User: The target is the His-Xaa-Ser system protein HxsD from Pedobacter lusitanus: MNLEYNVKLIYSNLCNAMIRNVNNNFYSISFDILQNEDIQVKIILYSYNEDEKNLVEDLMAEFSALEEKNNVLAAILTTDFKELKLRYKIYESTNS
The starting binder is a nanobody: EVQLVESGGGLVQAGGSLRLSCVASGIDSISSYMAWYRQPPGNERDWVATILRDRTTYADSVKGRFTVSRDNAKNTLYLQMNSLEPEDTATYYCWDFWYDIWGQGTLVTVSS

Backbone model:
Amino acid sequence: MNLEYNVKLIYSNLCNAMIRNVNNNFYSISFDILQNEDIQVKIILYSYNEDEKNLVEDLMAEFSALEEKNNVLAAILTTDFKELKLRYKIYESTNS
Amino acid sequence: EVQLVESGGGLVQAGGSLRLSCVASGIDSISSYMAWYRQPPGNERDWVATILRDRTTYADSVKGRFTVSRDNAKNTLYLQMNSLEPEDTATYYCWDFWYDIWGQGTLVTVSS
């Protein structure tokens, strides 16, 4: 099993976790696979509100449950659009 | 203002145990999404464990030896460290996801 195949499985799991857990305040969602195969997710939001807090928690909880083999790190969360996205980009808003 | 204060570090022999505490102030209840990190002397900060609601995840190097728990009544996050090894020597930090804040850290030294 190669790294490209593992990336596709992780991508699919994260896409599934996004169903009903993303709203108009999400700017981007990206991930990377670290050298030890831990998964880092990065979420860039337009703003922090109670709704987004709950959505991010639901998203990360569902994703972590789907990723049985790999450890999922605490997500990186920011509202700074100038921060670099991680290597694998899964979602980007068109509201630029 | 939300603040995190770690405590419980100290000197312990290999095979020993310690329980670290992270007390949150400035909020009514401790956050549901928090993590423990550690910084070994002369090295970068490494992820140790995450708690999100009732779900905990651990770095492979500590899995089975470390346990995260939360006491909502005391606004406190705990890290129970068992079977300590010299490689666990580090300054341990708690981190709050939503506020992006760190405590000042508590030093754990494991001697052989």
Where do they meet?

Advisor: The site combines a helical stretch of the target, including E57, D58, M60 and A61, with its loop from N71 to A75 and the strand residue L77. The nanobody's CDR1 and CDR2 lie against the helix, with framework and CDR3 residues helping to cover the loop. Numbering is sequential along each chain, not by an antibody scheme. All structures and effects on binding here are computed, and none has been tested experimentally.

User: What does Y33Q do in the binder's CDR1?

Advisor: The mutant ranks far worse than the starting design. Y33 rests against the target's E57, M60 and A74 and hydrogen-bonds to the backbone of A75. Glutamine yields no reliable binding mode, which suggests that hydrogen-bonding ability cannot replace the broad ring.

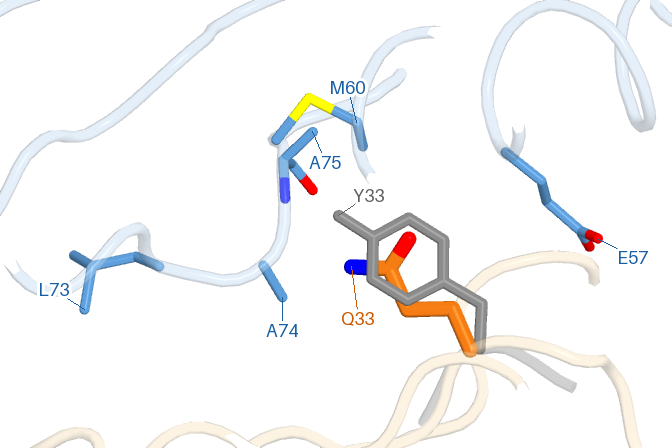
Y33Q laid onto the earlier pose near E57, M60 and A74, with the old side chain gray, the new one orange and target residues blue. Here and below, any dashes link polar atoms that lie close in one sampled model; the text follows the consensus of the predictions, so the two can differ.

User: And Y33R?

Advisor: The predicted effect is strongly negative, with no dependable pose. Arginine could in principle pair with the target's E57, but a flexible, charged chain probably fits poorly against M60 and A74.

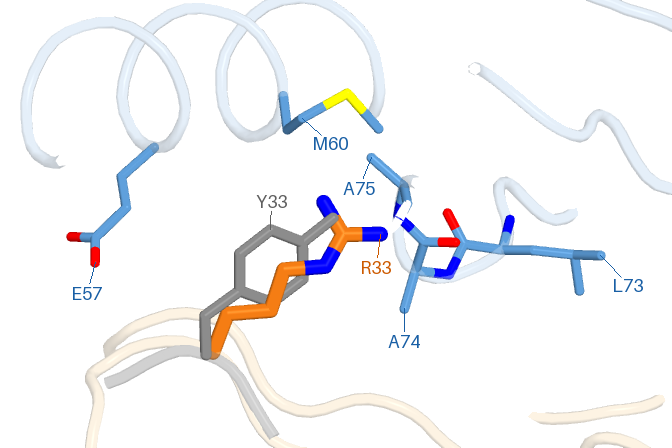
Y33R laid onto the earlier pose, beside the target's E57, M60 and A74.

User: How does T50Q+Y58F fare in CDR2?

Advisor: It ranks worse. The binder's T50 sits against the target's A74, whereas Q50 hydrogen-bonds to the backbone of V72 and A74. F58 keeps the tyrosine's backbone bond to the target's N71, and the binder's R55 gains one to the backbone of A61. The added bonds do not explain the decline, and neither mutation can be blamed separately.

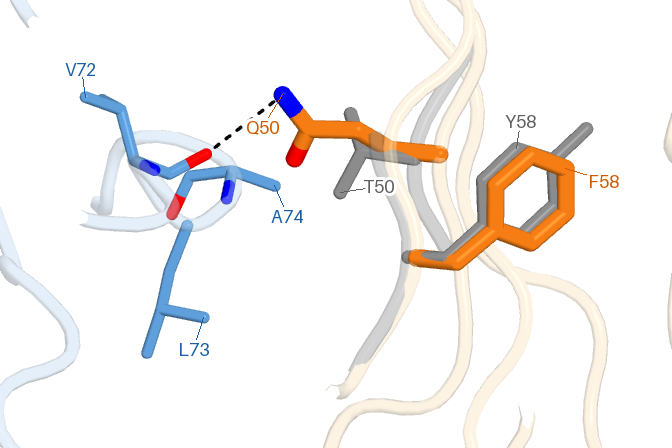
T50Q+Y58F with the target's V72, L73 and A74.

User: What about R53S, also in CDR2?

Advisor: The predicted effect is large and negative. The binder's R53 lies along the target's E57 and D58 and forms salt bridges with them. Serine has neither the reach nor the charge for this acidic patch, a likely reason that no convincing complex emerges.

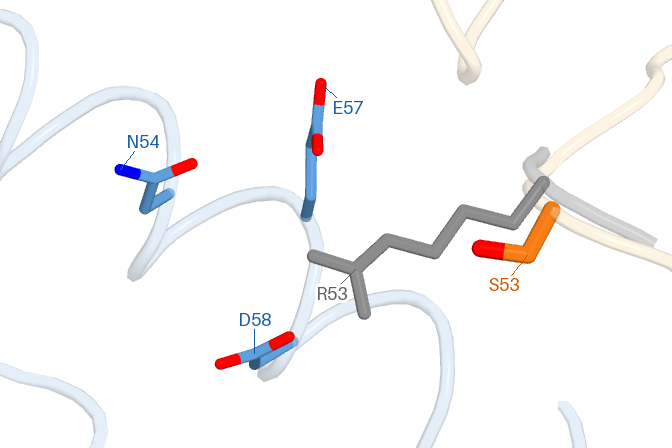
R53S with the target's N54, E57 and D58.

User: What happens with Y58N?

Advisor: This mutant ranks better and becomes the best design so far. The binder's residue 58 hydrogen-bonds to the target's N71 through its backbone both before and after. The ring appears dispensable, though the contacts do not show why asparagine is preferred.

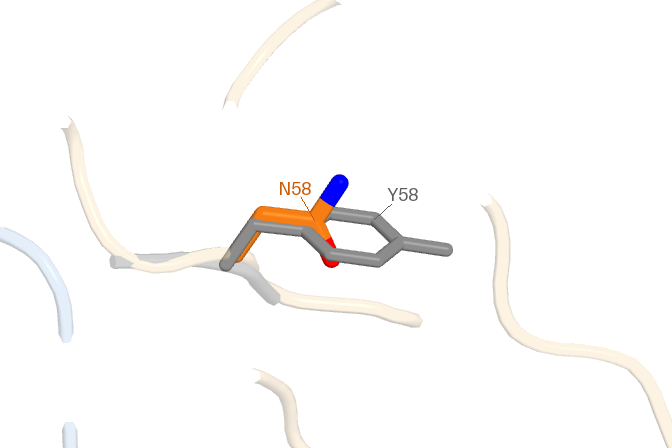
Y58N, with no target residue close enough to be drawn.

User: With Y58N carried forward, what does S32A+L52F do?

Advisor: It ranks far worse, and its placement on the target is uncertain. The binder's S32 in CDR1 hydrogen-bonds to the target's E57, while L52 in CDR2 nestles against E57, M60 and A61. Alanine removes the hydroxyl and phenylalanine may crowd the helix, so either could be responsible.

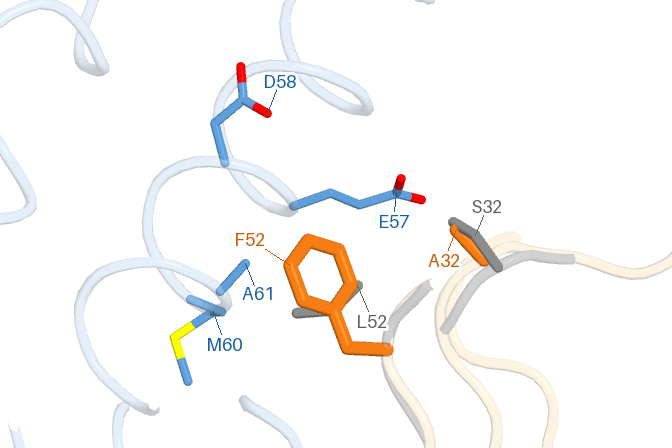
S32A+L52F laid onto the earlier pose, near the target's E57, M60 and A61.

User: And L52A alone?

Advisor: The predicted effect is sharply negative, again without a trustworthy pose. A lone methyl group probably cannot fill the space that leucine occupies against the target's E57, M60 and A61.

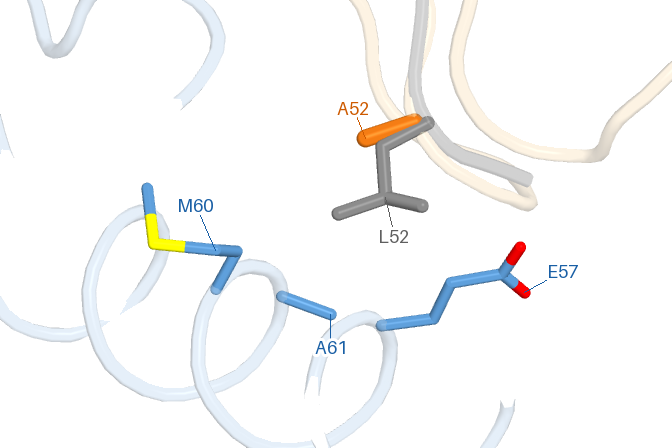
L52A laid onto the earlier pose, beside the target's E57, M60 and A61.

User: How does the binder take T57Y in CDR2?

Advisor: It ranks worse. Threonine rests against the target's N71, but tyrosine only grazes A65. The binder shifts, losing contact from its T50 to A74, R55 to A65 and F97 to A75. The ring seems too bulky for the original seating.

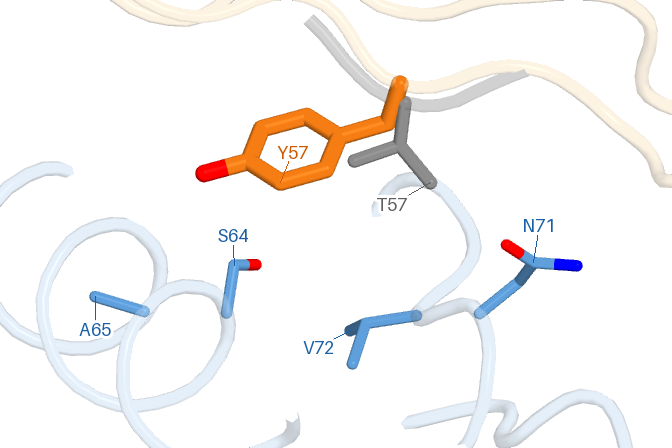
T57Y with the target's S64, A65, N71 and V72.

User: What about L52F+F97W?

Advisor: The mutant ranks far worse and has no reliable pose. It enlarges both L52, against the target's helix, and F97 in CDR3, which covers the target's V56, A75 and L77 in the starting design. Crowding is plausible at either spot, so this does not settle whether tryptophan alone is tolerated.

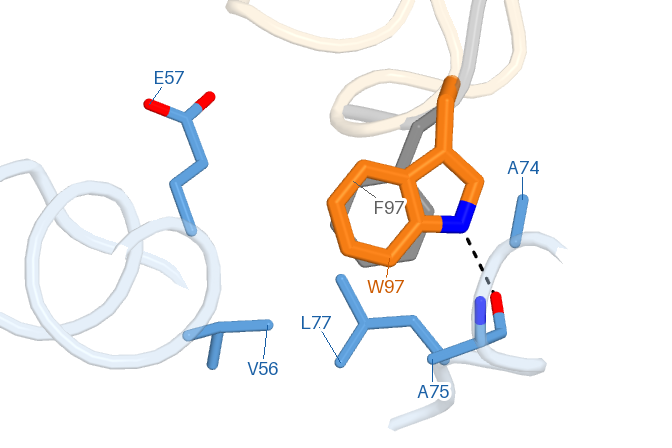
The F97W mutation with the target's V56, A75 and L77.

User: And L52W+R55F?

Advisor: The predicted effect is strongly negative. The binder's L52 adjoins the target's M60 and A61, and R55 in CDR2 starts out against S64 and A65. With rings at both positions, no credible complex forms. They may hold CDR2 away from the helix, though their effects cannot be separated.

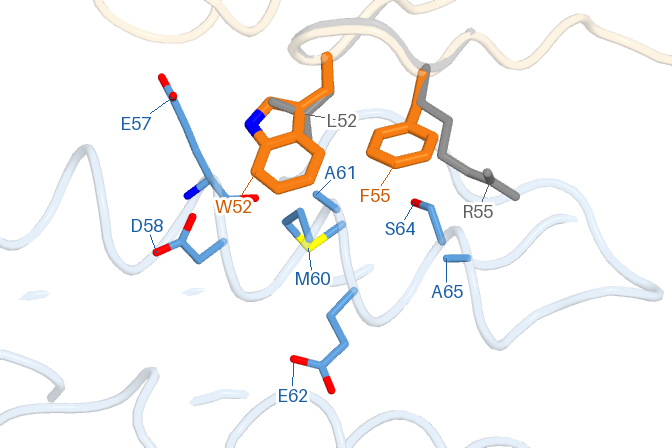
L52W+R55F laid onto the earlier pose, along the target's M60, A61, S64 and A65.

User: What does S32L+L52F give?

Advisor: It ranks far worse, with no well-defined binding mode. Leucine cannot make the serine's hydrogen bond to the target's E57, and phenylalanine adds bulk near M60 and A61. Every mutant with a ring at binder position 52 fares badly, which casts suspicion on it, but each also carries another mutation.

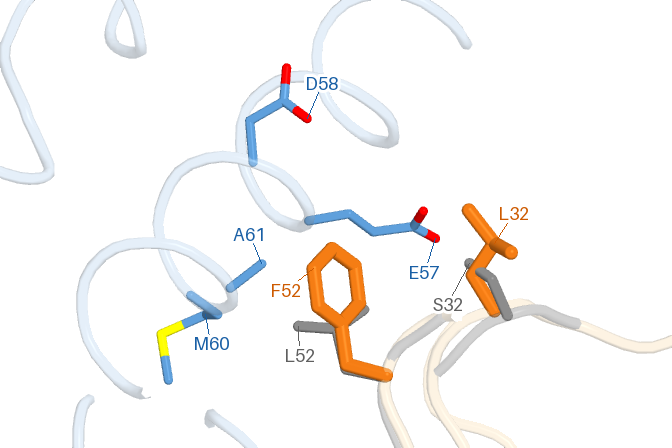
S32L+L52F laid onto the earlier pose, near the target's E57, M60 and A61.

User: How about A59Y, at the end of CDR2?

Advisor: Its predicted effect is large and negative. Alanine just brushes the target's N71, and tyrosine adds only glancing contact with N36 and D38. In CDR3, F97 loses the target's A75 and gains a backbone bond to Y48, while W98 trades Y48 and E52 for E50 and a backbone bond to K53. That distant rearrangement may be the cost.

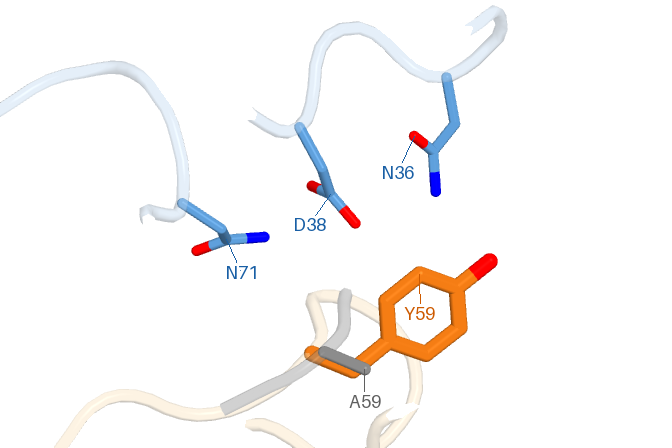
A59Y with the target's N36, D38 and N71.

User: What is the effect of L52V?

Advisor: The predicted effect is positive, making Y58N+L52V the best design so far. Valine keeps leucine's contacts with the target's E57, M60 and A61. The binder's R53 now hydrogen-bonds to N54, including its backbone, and reaches A61, although W98 loses the target's E52. Valine may let CDR2 settle more snugly while still filling space that alanine leaves empty.

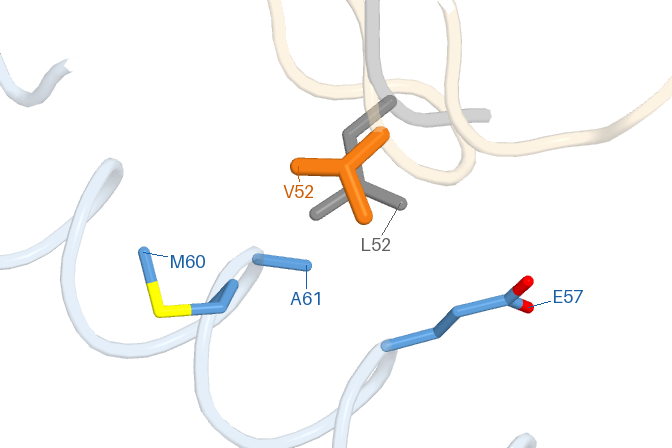
L52V with the target's E57, M60 and A61.

User: On that design, what does Y33K do?

Advisor: It ranks far worse, and the complex is unresolved. Lysine gives up the ring against the target's E57, M60 and A74 and the hydroxyl suited to the A75 backbone. As with glutamine and arginine, a flexible polar chain seems a poor substitute.

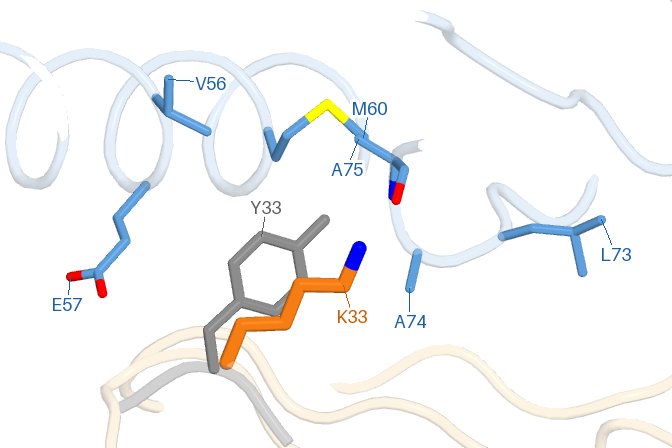
Y33K laid onto the earlier pose, among the target's E57, M60, A74 and A75.

User: And R53Y?

Advisor: The predicted effect is strongly negative. Tyrosine still touches the target's E57 and A61 and hydrogen-bonds to D58, but the salt bridges and the bonds to N54 vanish. The binder's V52 also loses M60, W98 leaves E57 for L45 and N49, and D60 nears the target's like-charged D38. Together with R53S, this points to a need for positive charge.

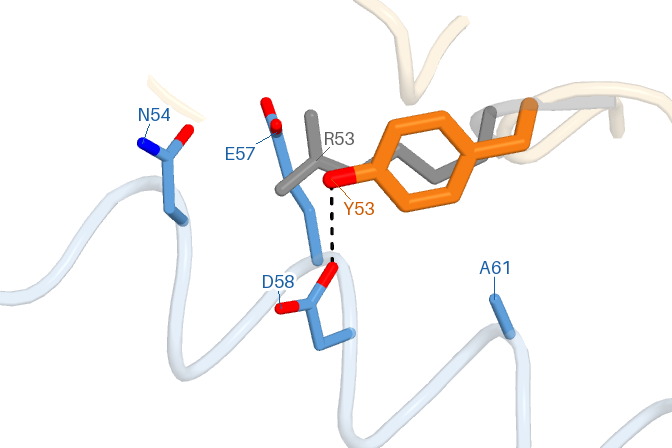
R53Y with the target's N54, E57, D58 and A61.

User: How does F97L compare?

Advisor: It ranks worse. Leucine retains phenylalanine's contacts with the target's A75 and L77, and the binder's S32 and Y33 gain some packing. However, R53 loses a hydrogen bond to N54, T57 loses V72, and N58 loses its backbone bond to N71. The smaller side chain may subtly change how the binder sits.

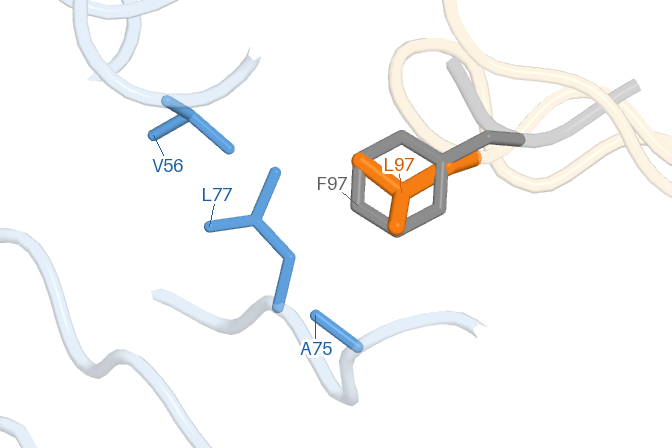
F97L with the target's V56, A75 and L77.

User: What about F97E?

Advisor: This mutant ranks far worse and finds no dependable pose. It puts a carboxylate where the ring meets the target's nonpolar A75 and L77. Burying that charge is probably costly, consistent with the milder penalty for leucine.

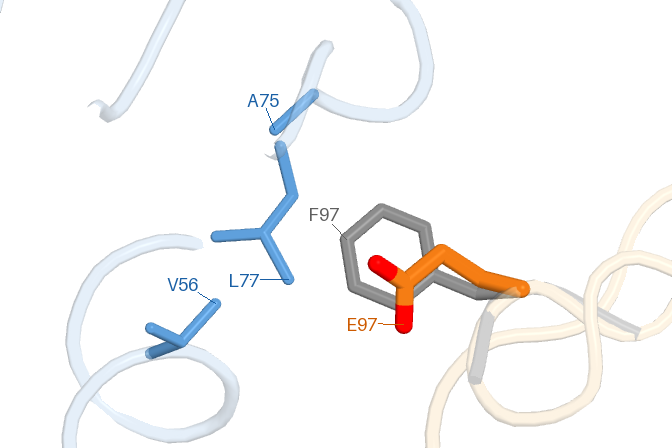
F97E laid onto the earlier pose, beside the target's V56, A75 and L77.

User: What does T50I+R55T do?

Advisor: It ranks better and becomes the best design so far. I50 keeps threonine's contact with the target's A74 and adds L73, suiting that nonpolar stretch. Where R55 leans on A61 and A65, T55 hydrogen-bonds to the A61 backbone and sits against S64 and A65. The binder's W98 regains the target's E52 but loses a hydrogen bond to E57, while T57 loses V72 and N58 its bond to N71. Neither mutation can be credited alone.

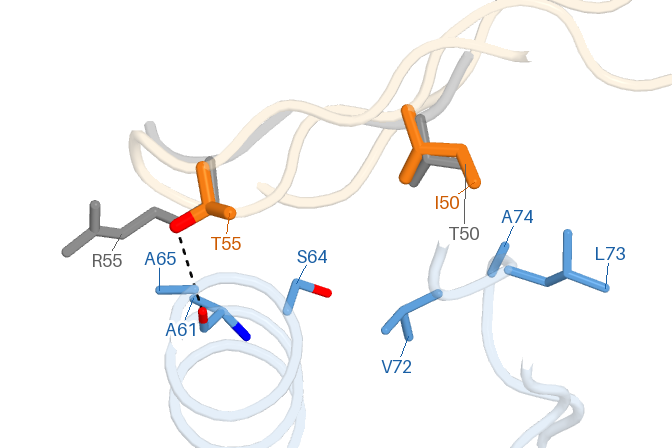
T50I+R55T with the target's A61, S64, A65, L73 and A74.

User: Which design is best overall?

Advisor: T50I+L52V+R55T+Y58N ranks far better than the start and has a confidently predicted interface: EVQLVESGGGLVQAGGSLRLSCVASGIDSISSYMAWYRQPPGNERDWVAIIVRDTTTNADSVKGRFTVSRDNAKNTLYLQMNSLEPEDTATYYCWDFWYDIWGQGTLVTVSS

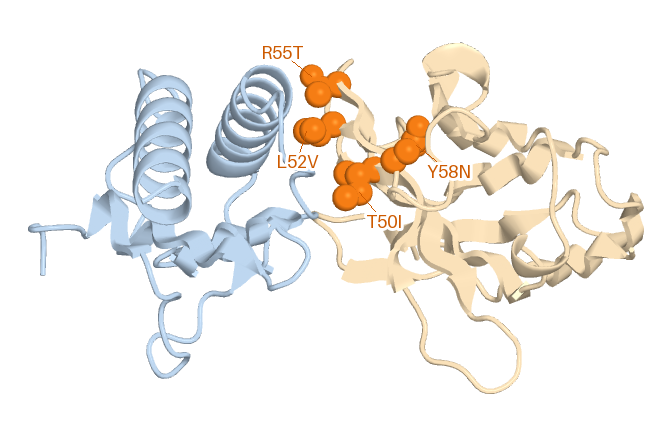
The final complex, with the target pale blue, the binder pale orange and side chains that differ from the start as orange spheres.

User: What does this target want from a binder?

Advisor: The predictions favor keeping the binder's Y33 between the target's helix and loop, R53 against the acidic E57 and D58, and F97 over V56, A75 and L77. At binder position 52 they favor a medium-sized aliphatic side chain, valine over leucine. Isoleucine at 50 and threonine at 55 are favored as a pair, and asparagine is preferred to tyrosine at 58. The binder's S32, W47, W95 and W98 also contribute contacts, though none is tested alone.

The predictions argue against flexible polar chains at binder position 33, losing the charge at 53, an acid at 97, alanine at 52 and tyrosine at 57 or 59. Rings at 52 look unfavorable too, with the caveat that they appear only alongside other mutations.